# Substitutions in a nanobody against a Photobacterium protein

The target was the regulator of ribonuclease activity B domain-containing protein from Photobacterium.

Target sequence, possibly a single domain: MKFPHDSDGEVLNRLYQDGFEFSLPTTIEFMVDFNSWPPPDKAIYALQSEFGALEFYQPEDDCLGYVLFTISDILSYELVINTQAKASDLAQEFDGVCEAWGVFIDPYTLN

Starting nanobody, numbered sequentially like the target: EVQLVESGGGLVQAGGSLRLSCVASGISRRIIYVAWYRQPPGNERDWVATIRHRRIEYADSVKGRFTVSRDNAKNTLYLQMNSLEPEDTATYYCWDPYILIWGQGTLVTVSS

Predicted starting complex, target first:
């Protein structure tokens, strides 16, 4: 058994099956979607204080705007779940939620 | 069920143009980044271009000839390929690094 059977576990399972190296730190991207744009200053300050530098991507067409932060660490299910939970806790009072994460995979090394 | 489906491939003369599409379905959130790859016959997949958070990067071999764009209302990514060369002959795939899925590919053949 590799990971839980939820949406985050499924992504981690695909990484495992594709030969991703979990024993080395990687840059993990997290996205906080906001139903209203821009996020209020209180939301920005809270996220910056917890996660550091933020990038801001305004809404386009039907897509919500989002705030991006990164963590450089060993990728694990617990890291993903705890980070999304913490970011959502900080953002939810301001119509923000963190439900998206990813690592950029260079498939040149995939079979 | 989440899927990526490429289309728009075909046979074209050297110097010609084609526009490929990558349509995403079954996704409840927007596609934030996608990469285009190509696999020449009998070879490994090569990176072509990436759109990541509205940043676009191209492989040196296609820079200036290929353009990536997105239509979020249609959940569609485009690869506009101009000034095609026989070396551009390949099956072209889109790749979603977030959910780790490939499309099935669309064949482009560039004749001299």
């Amino acid at each position: 058994m590799k990971f839980p059977h939820d949406s985050d576990g499924e992504v981690l399972n695909r990484l495992y099956q594709d030969g991703f190296e979990f024993s080395l730190p990687t840059t993990i991207e997290f996205m906080v979607d906001f139903n209203s744009w821009p996020p209020p200053d209180k939301a920005i300050y809270a996220l910056q204080s917890e996660f550091g530098a933020l990038e801001f991507y305004q809404p386009e067409d039907d897509c919500l705007g989002y705030v991006l932060f990164t963590i450089s660490d060993i990728l694990s299910y617990e890291l993903v779940i705890n980070t999304q939970a913490k970011a959502s806790d900080l953002a939810q009072e301001f119509d923000g939620v963190c439900e998206a994460w990813g690592v950029f995979i260079d498939p040149y090394t995939l079979n | 069920e989440v899927q990526l489906v490429e289309s728009g491939g075909g046979l074209v003369q050297a110097g010609g143009s084609l526009r490929l599409s990558c349509v995403a379905s079954g996704i409840s959130r927007r596609i934030i980044y996608v990469a285009w790859y190509r696999q020449p016959p009998g070879n490994e997949r090569d990176w072509v271009a990436t759109i990541r958070h509205r940043r676009i990067e191209y492989a040196d071999s296609v820079k200036g000839r290929f353009t990536v764009s997105r239509d979020n209302a249609k959940n569609t990514l485009y690869l506009q390929m101009n000034s095609l060369e026989p070396e551009d002959t390949a099956t072209y795939y889109c790749w979603d690094p977030y959910i780790l899925i490939w499309g099935q590919g669309t064949l482009v053949t560039v004749s001299s």

All structures and binding effects here were predicted from computer models, not measured.

Candidate 1. Changing binder arginine 30 to alanine and tyrosine 33 to arginine was predicted to be deleterious relative to the starting design. In CDR1, the first binding loop, Arg30 had formed a salt bridge with target Asp33 and rested against Cys63 and Tyr66, whereas Tyr33 only grazed the target. Alanine cannot form that bridge, but the candidate could not be placed reliably, and neither substitution could be singled out.

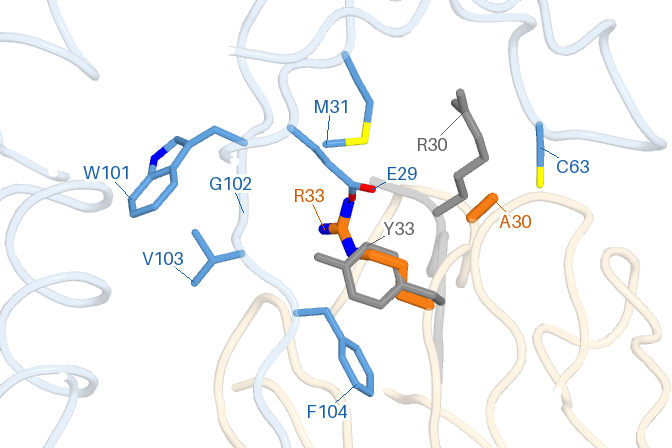
Arginine 30 to alanine and tyrosine 33 to arginine near target Glu29, Cys63 and Phe104, with old side chains gray, new ones orange and target residues blue. Only one of the repeated predictions is pictured each time, with dashes for its possible hydrogen bonds; some don't hold up in repeat predictions, and the text doesn't count them.

Candidate 2. Substitutions in CDR2, arginine 54 to tyrosine and arginine 55 to threonine, gave a predicted loss. The arginines had paired with target Glu60 and Glu55, respectively, and both contacted target Tyr57. Removing two positive charges beside this acidic patch may have mattered, though no dependable binding arrangement emerged to confirm it.

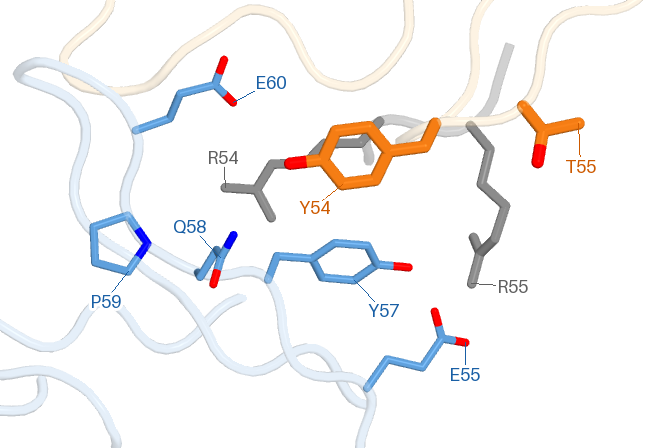
Arginine 54 to tyrosine and arginine 55 to threonine, with target Glu55, Tyr57 and Glu60.

Candidate 3. With binder histidine 53 changed to tryptophan, predicted affinity decreased. This CDR2 histidine had hydrogen-bonded to target Glu29 and Tyr66 while nestling among Met31, Tyr57 and Leu68. The new placement was uncertain, but tryptophan, larger and with only one ring nitrogen, probably could not reproduce that fit.

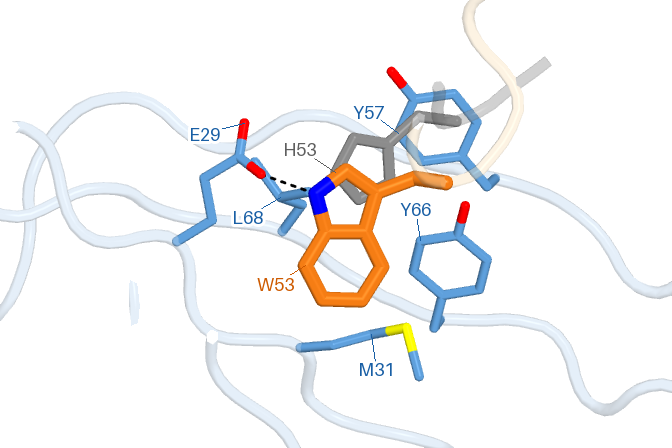
Histidine 53 to tryptophan, with target Glu29, Met31, Tyr57, Tyr66 and Leu68.

Candidate 4. Changing binder tyrosine 33 to threonine was predicted to be beneficial. Tyrosine had only brushed target Glu29 and Phe104, whereas threonine packed against Phe104. Elsewhere, binder Tyr37 gained a hydrogen bond to target Asp106, and binder Pro97 replaced Trp95 against target Ile105. The smaller side chain may have let the surfaces settle together. This became the working design.

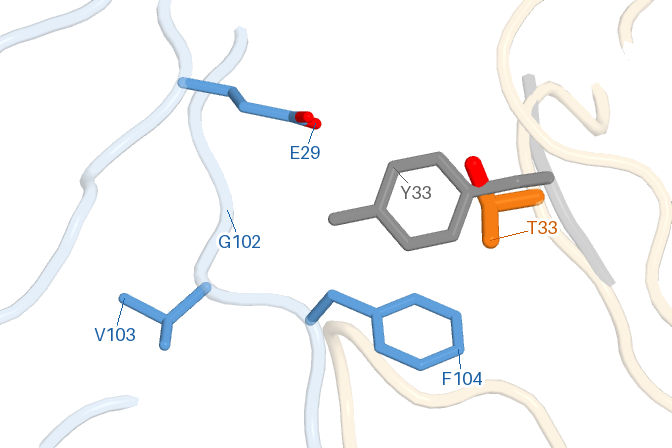
Tyrosine 33 to threonine, with target Glu29 and Phe104.

Candidate 5. Binder histidine 53 to valine, combined with arginine 54 to tyrosine, underperformed badly in silico. Valine could not supply the hydrogen bonds to target Glu29 and Tyr66, nor tyrosine the salt bridge to target Glu60. The complex was too uncertain to show which mattered more.

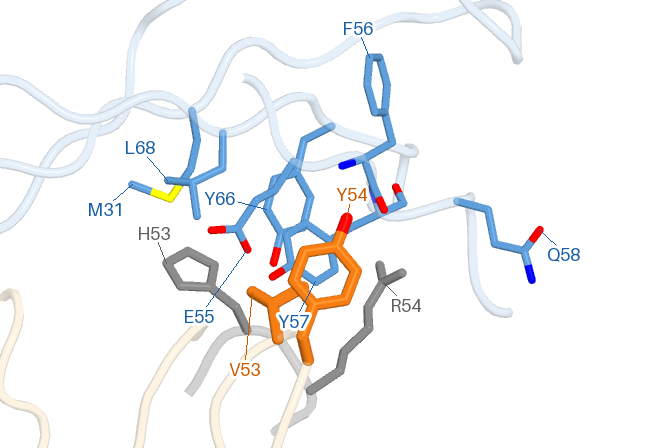
Histidine 53 to valine and arginine 54 to tyrosine, overlaid on the earlier design's pose, with target Met31, Tyr57 and Tyr66.

Candidate 6. Changing binder isoleucine 32 to phenylalanine and leucine 100 to histidine produced a large predicted gain. In CDR1, Ile32 had touched only target Met31, while the broader phenylalanine ring also reached Tyr66 and Ala100. In CDR3, His100 kept leucine's contacts with target Arg14 and Leu15, gave up Ile105 and added a hydrogen bond to Asp18, suiting a helix with both greasy and charged groups. Binder Arg30 also gained a hydrogen bond to the backbone of target Leu64, although several others disappeared, including the one from binder Arg55 to target Tyr57. Either substitution could have driven the gain, and both joined the working design.

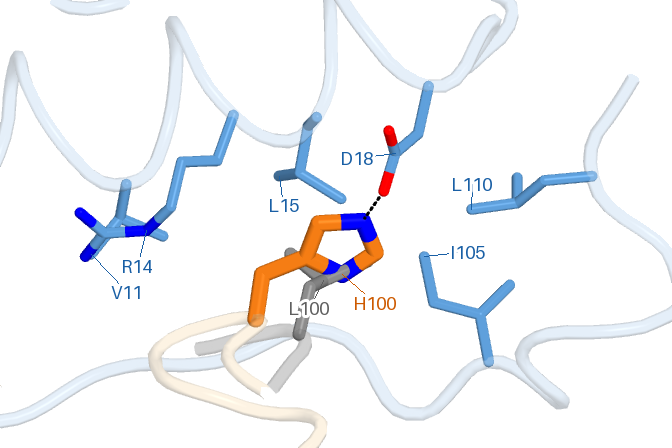
Leucine 100 to histidine, with target Arg14, Leu15, Asp18 and Ile105.

Candidate 7. Binder arginine 30 to glycine, with proline 97 to alanine, was predicted to be harmful. Glycine lost the bonds to target Asp33 and Leu64 and scarcely reached Cys63. In CDR3, Ala97 no longer lay against target Phe104 as proline had. The nanobody shifted and its Arg29 took over the Asp33 salt bridge, which apparently did not compensate.

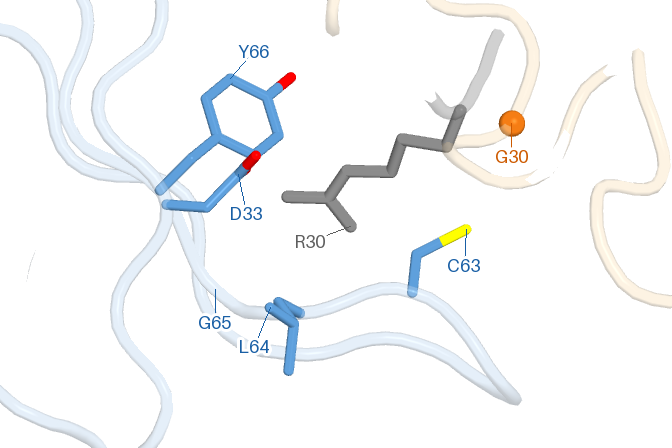
Arginine 30 to glycine, with target Asp33, Cys63, Leu64 and Tyr66.

Candidate 8. Predicted affinity decreased sharply when binder histidine 53 was changed to phenylalanine and isoleucine 99 to leucine. Ile99 in CDR3 had bonded to target Arg14 through its backbone, which leucine could in principle also do. Phenylalanine kept a ring at position 53 but lacked nitrogens for bonding to target Glu29 and Tyr66. That made it the likelier cause, although no trustworthy complex was obtained.

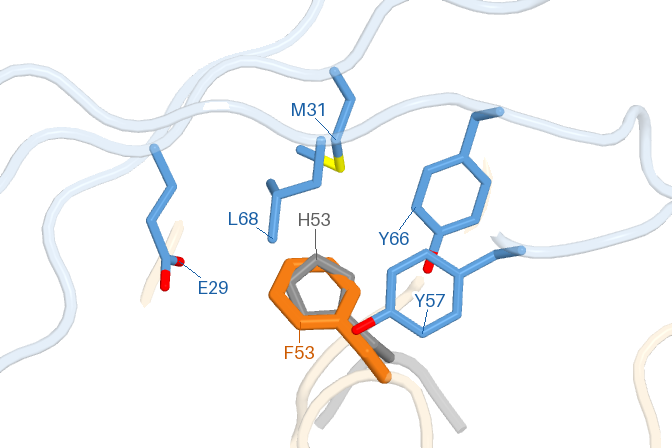
Histidine 53 to phenylalanine, with target Glu29, Met31 and Tyr66.

Candidate 9. A large predicted loss followed from changing binder arginine 29 to isoleucine and tyrosine 98 to valine. Arg29 in CDR1 had touched target Ala100 and hydrogen-bonded to the Trp101 backbone. Tyr98 in CDR3 had hydrogen-bonded to target Glu29 and lain across Met31, Gly102, Val103 and Phe104. Both replacements were shorter and nonpolar, so probably could not keep these interactions, but their placement remained unresolved.

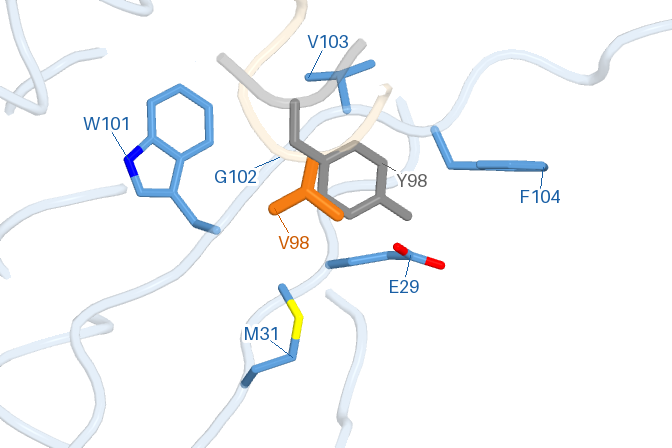
Tyrosine 98 to valine, with target Glu29, Met31 and Gly102 to Phe104.

Candidate 10. Binder histidine 53 to valine, on its own, was predicted to be strongly deleterious. Again there was no reliable placement. Since both larger and smaller replacements had fared poorly, the site around target Glu29 and Tyr66 appeared to need histidine's combination of compact ring and hydrogen bonding.

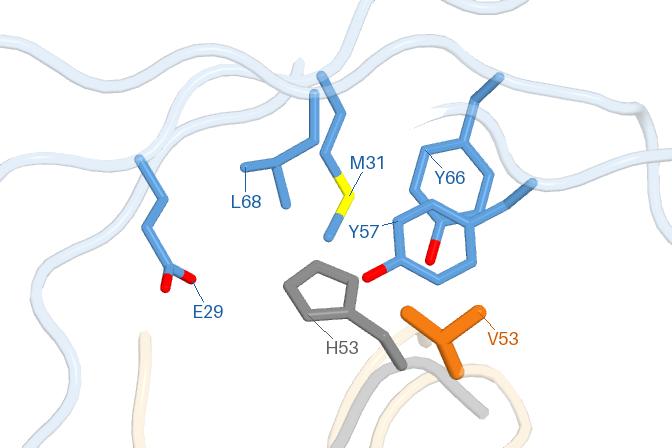
Histidine 53 to valine, with target Glu29, Tyr57, Tyr66 and Leu68.

Candidate 11. Changing binder arginine 30 to phenylalanine greatly decreased predicted affinity. The ring still touched target Cys63, but the Asp33 salt bridge, the Leu64 backbone hydrogen bond and the Tyr66 contact were gone. This single substitution suggested that bulk could not replace arginine's charge and reach.

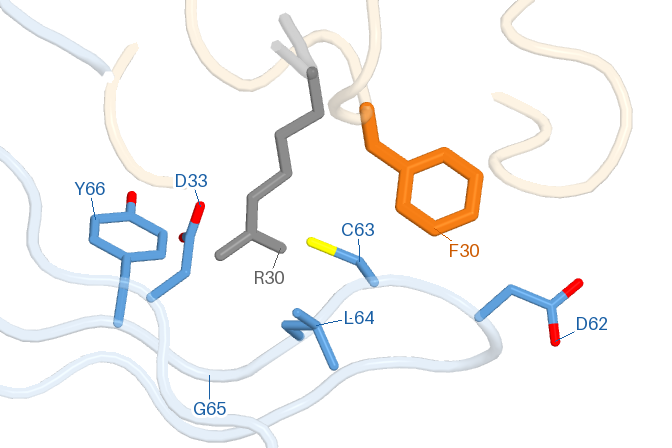
Arginine 30 to phenylalanine, with target Asp33, Cys63, Leu64 and Tyr66.

Candidate 12. Binder phenylalanine 32 to lysine, together with tyrosine 98 to serine, was predicted to be very harmful. Lysine kept contact with target Met31 and Tyr66 and gained a salt bridge to Asp33, but lost Ala100. Serine barely reached the surface tyrosine had covered and lost the bond to target Glu29. The new charge pair apparently could not make up for removing two aromatic rings.

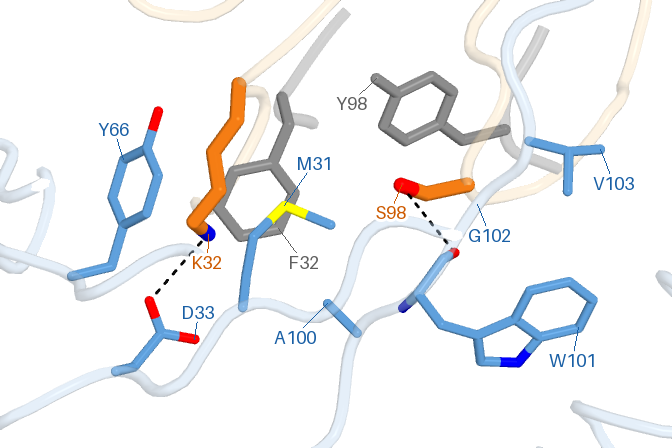
Phenylalanine 32 to lysine and tyrosine 98 to serine, with target Met31, Asp33, Tyr66 and Gly102.

Candidate 13. Changing binder arginine 54 to glutamate was predicted to be neutral. Glutamate still leaned on target Tyr57, but lost the Gln58 backbone hydrogen bond and put a negative charge beside Glu60, the former salt-bridge partner. These contacts did not explain the tolerance, which suggested that the bridge contributed little. The working design kept arginine.

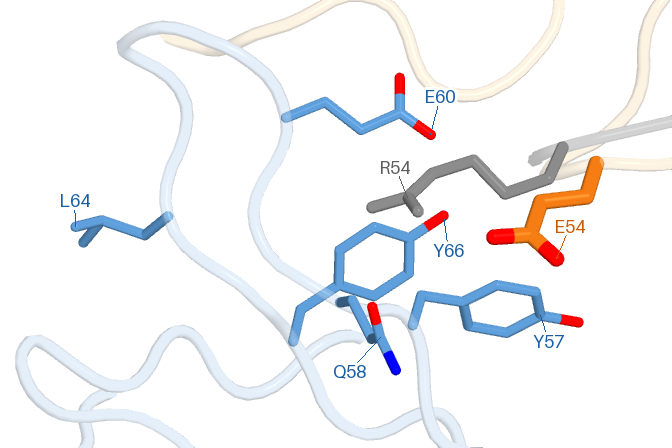
Arginine 54 to glutamate, with target Tyr57, Gln58 and Glu60.

Candidate 14. With binder arginine 29 changed to tryptophan and tyrosine 98 to phenylalanine, the design underperformed by a wide margin in silico. Trp29 made no lasting target contact. Phe98 stayed against target Met31 and Gly102, but had no hydroxyl for Glu29 and lost Val103 and Phe104. Binder Arg30 also let go of target Cys63 and Leu64. New framework contacts with target Leu110 and Asn111 seemingly could not offset these losses.

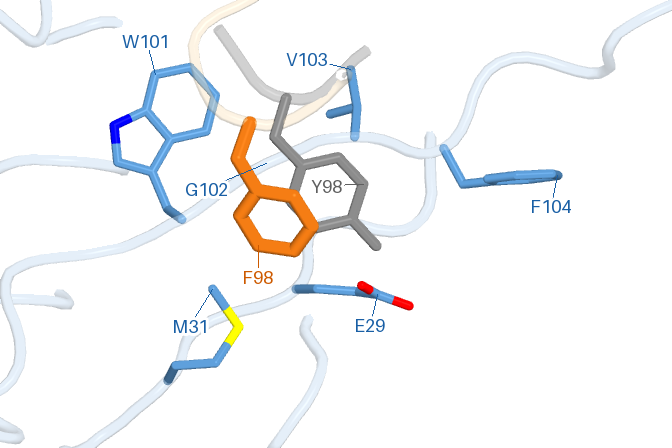
Tyrosine 98 to phenylalanine, with target Glu29, Met31, Gly102 and Phe104.

Candidate 15. Changing both binder arginine 30 and arginine 54 to glycine gave a large predicted loss. Gly30 only skimmed target Cys63, Gly54 held no stable contact, and binder Phe32 lost target Met31 and Ala100. The earlier single substitutions pointed to position 30 as the likelier cause, though lost packing at 54 or added loop flexibility could have contributed.

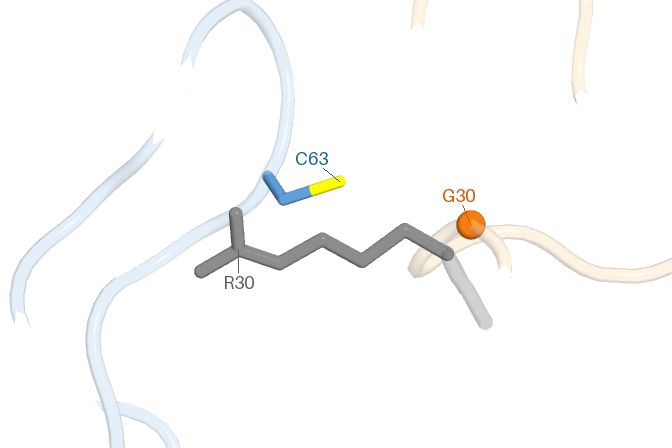
Arginine 30 to glycine near target Cys63, with the old binder overlaid on the new pose.

Candidate 16. Binder arginine 55 to glutamate, with isoleucine 99 to glutamine, was predicted to be helpful. Position 55 had no persistent target contact before or after. Gln99 kept the backbone hydrogen bond to target Arg14 and added another, as its polar amide allows. Binder Arg29 traded its bond to the target Trp101 backbone for one to the Glu99 backbone and a salt bridge with Asp8. The contacts pointed to glutamine, but neither substitution was tested alone. Both were kept.

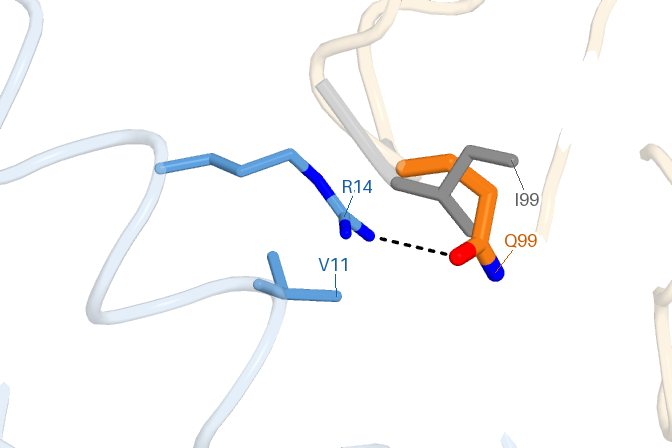
Isoleucine 99 to glutamine, with target Val11 and Arg14.

Candidate 16 was the best design overall, combining Phe32, Thr33, Glu55, Gln99 and His100. It far outperformed the starting nanobody in silico, with a moderately confident modelled interface.

Final sequence: EVQLVESGGGLVQAGGSLRLSCVASGISRRIFTVAWYRQPPGNERDWVATIRHREIEYADSVKGRFTVSRDNAKNTLYLQMNSLEPEDTATYYCWDPYQHIWGQGTLVTVSS

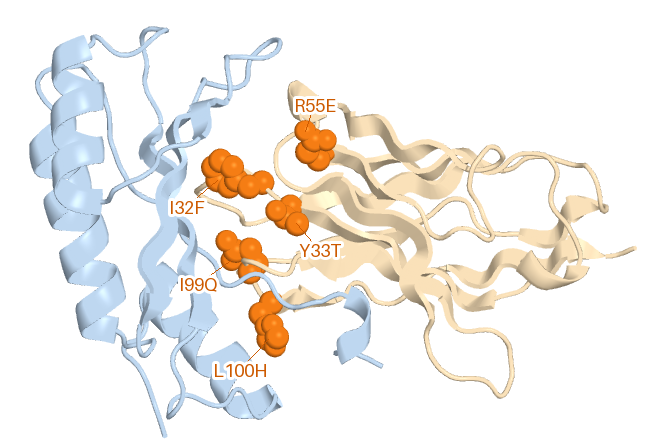
The final complex, with the target pale blue, the binder pale orange and side chains that differ from the start as orange spheres.

For this target, the predictions most clearly favored histidine at binder position 53, bonding to target Glu29 and Tyr66, and arginine at 30, reaching target Asp33 and the Leu64 backbone. They also favored small threonine at binder position 33, against target Phe104. Evidence from paired substitutions supported binder Phe32 and Tyr98 as aromatic cover for target Met31, with the tyrosine hydroxyl reaching Glu29. It likewise supported binder Arg29 near target Asp8, and polar Gln99 and His100 facing target Arg14 and Asp18. Binder positions 54 and 55 appeared to tolerate charge reversal. The predictions argued against replacing binder His53 or Arg30, shrinking the rings at 32 and 98, or putting hydrophobic side chains at 29.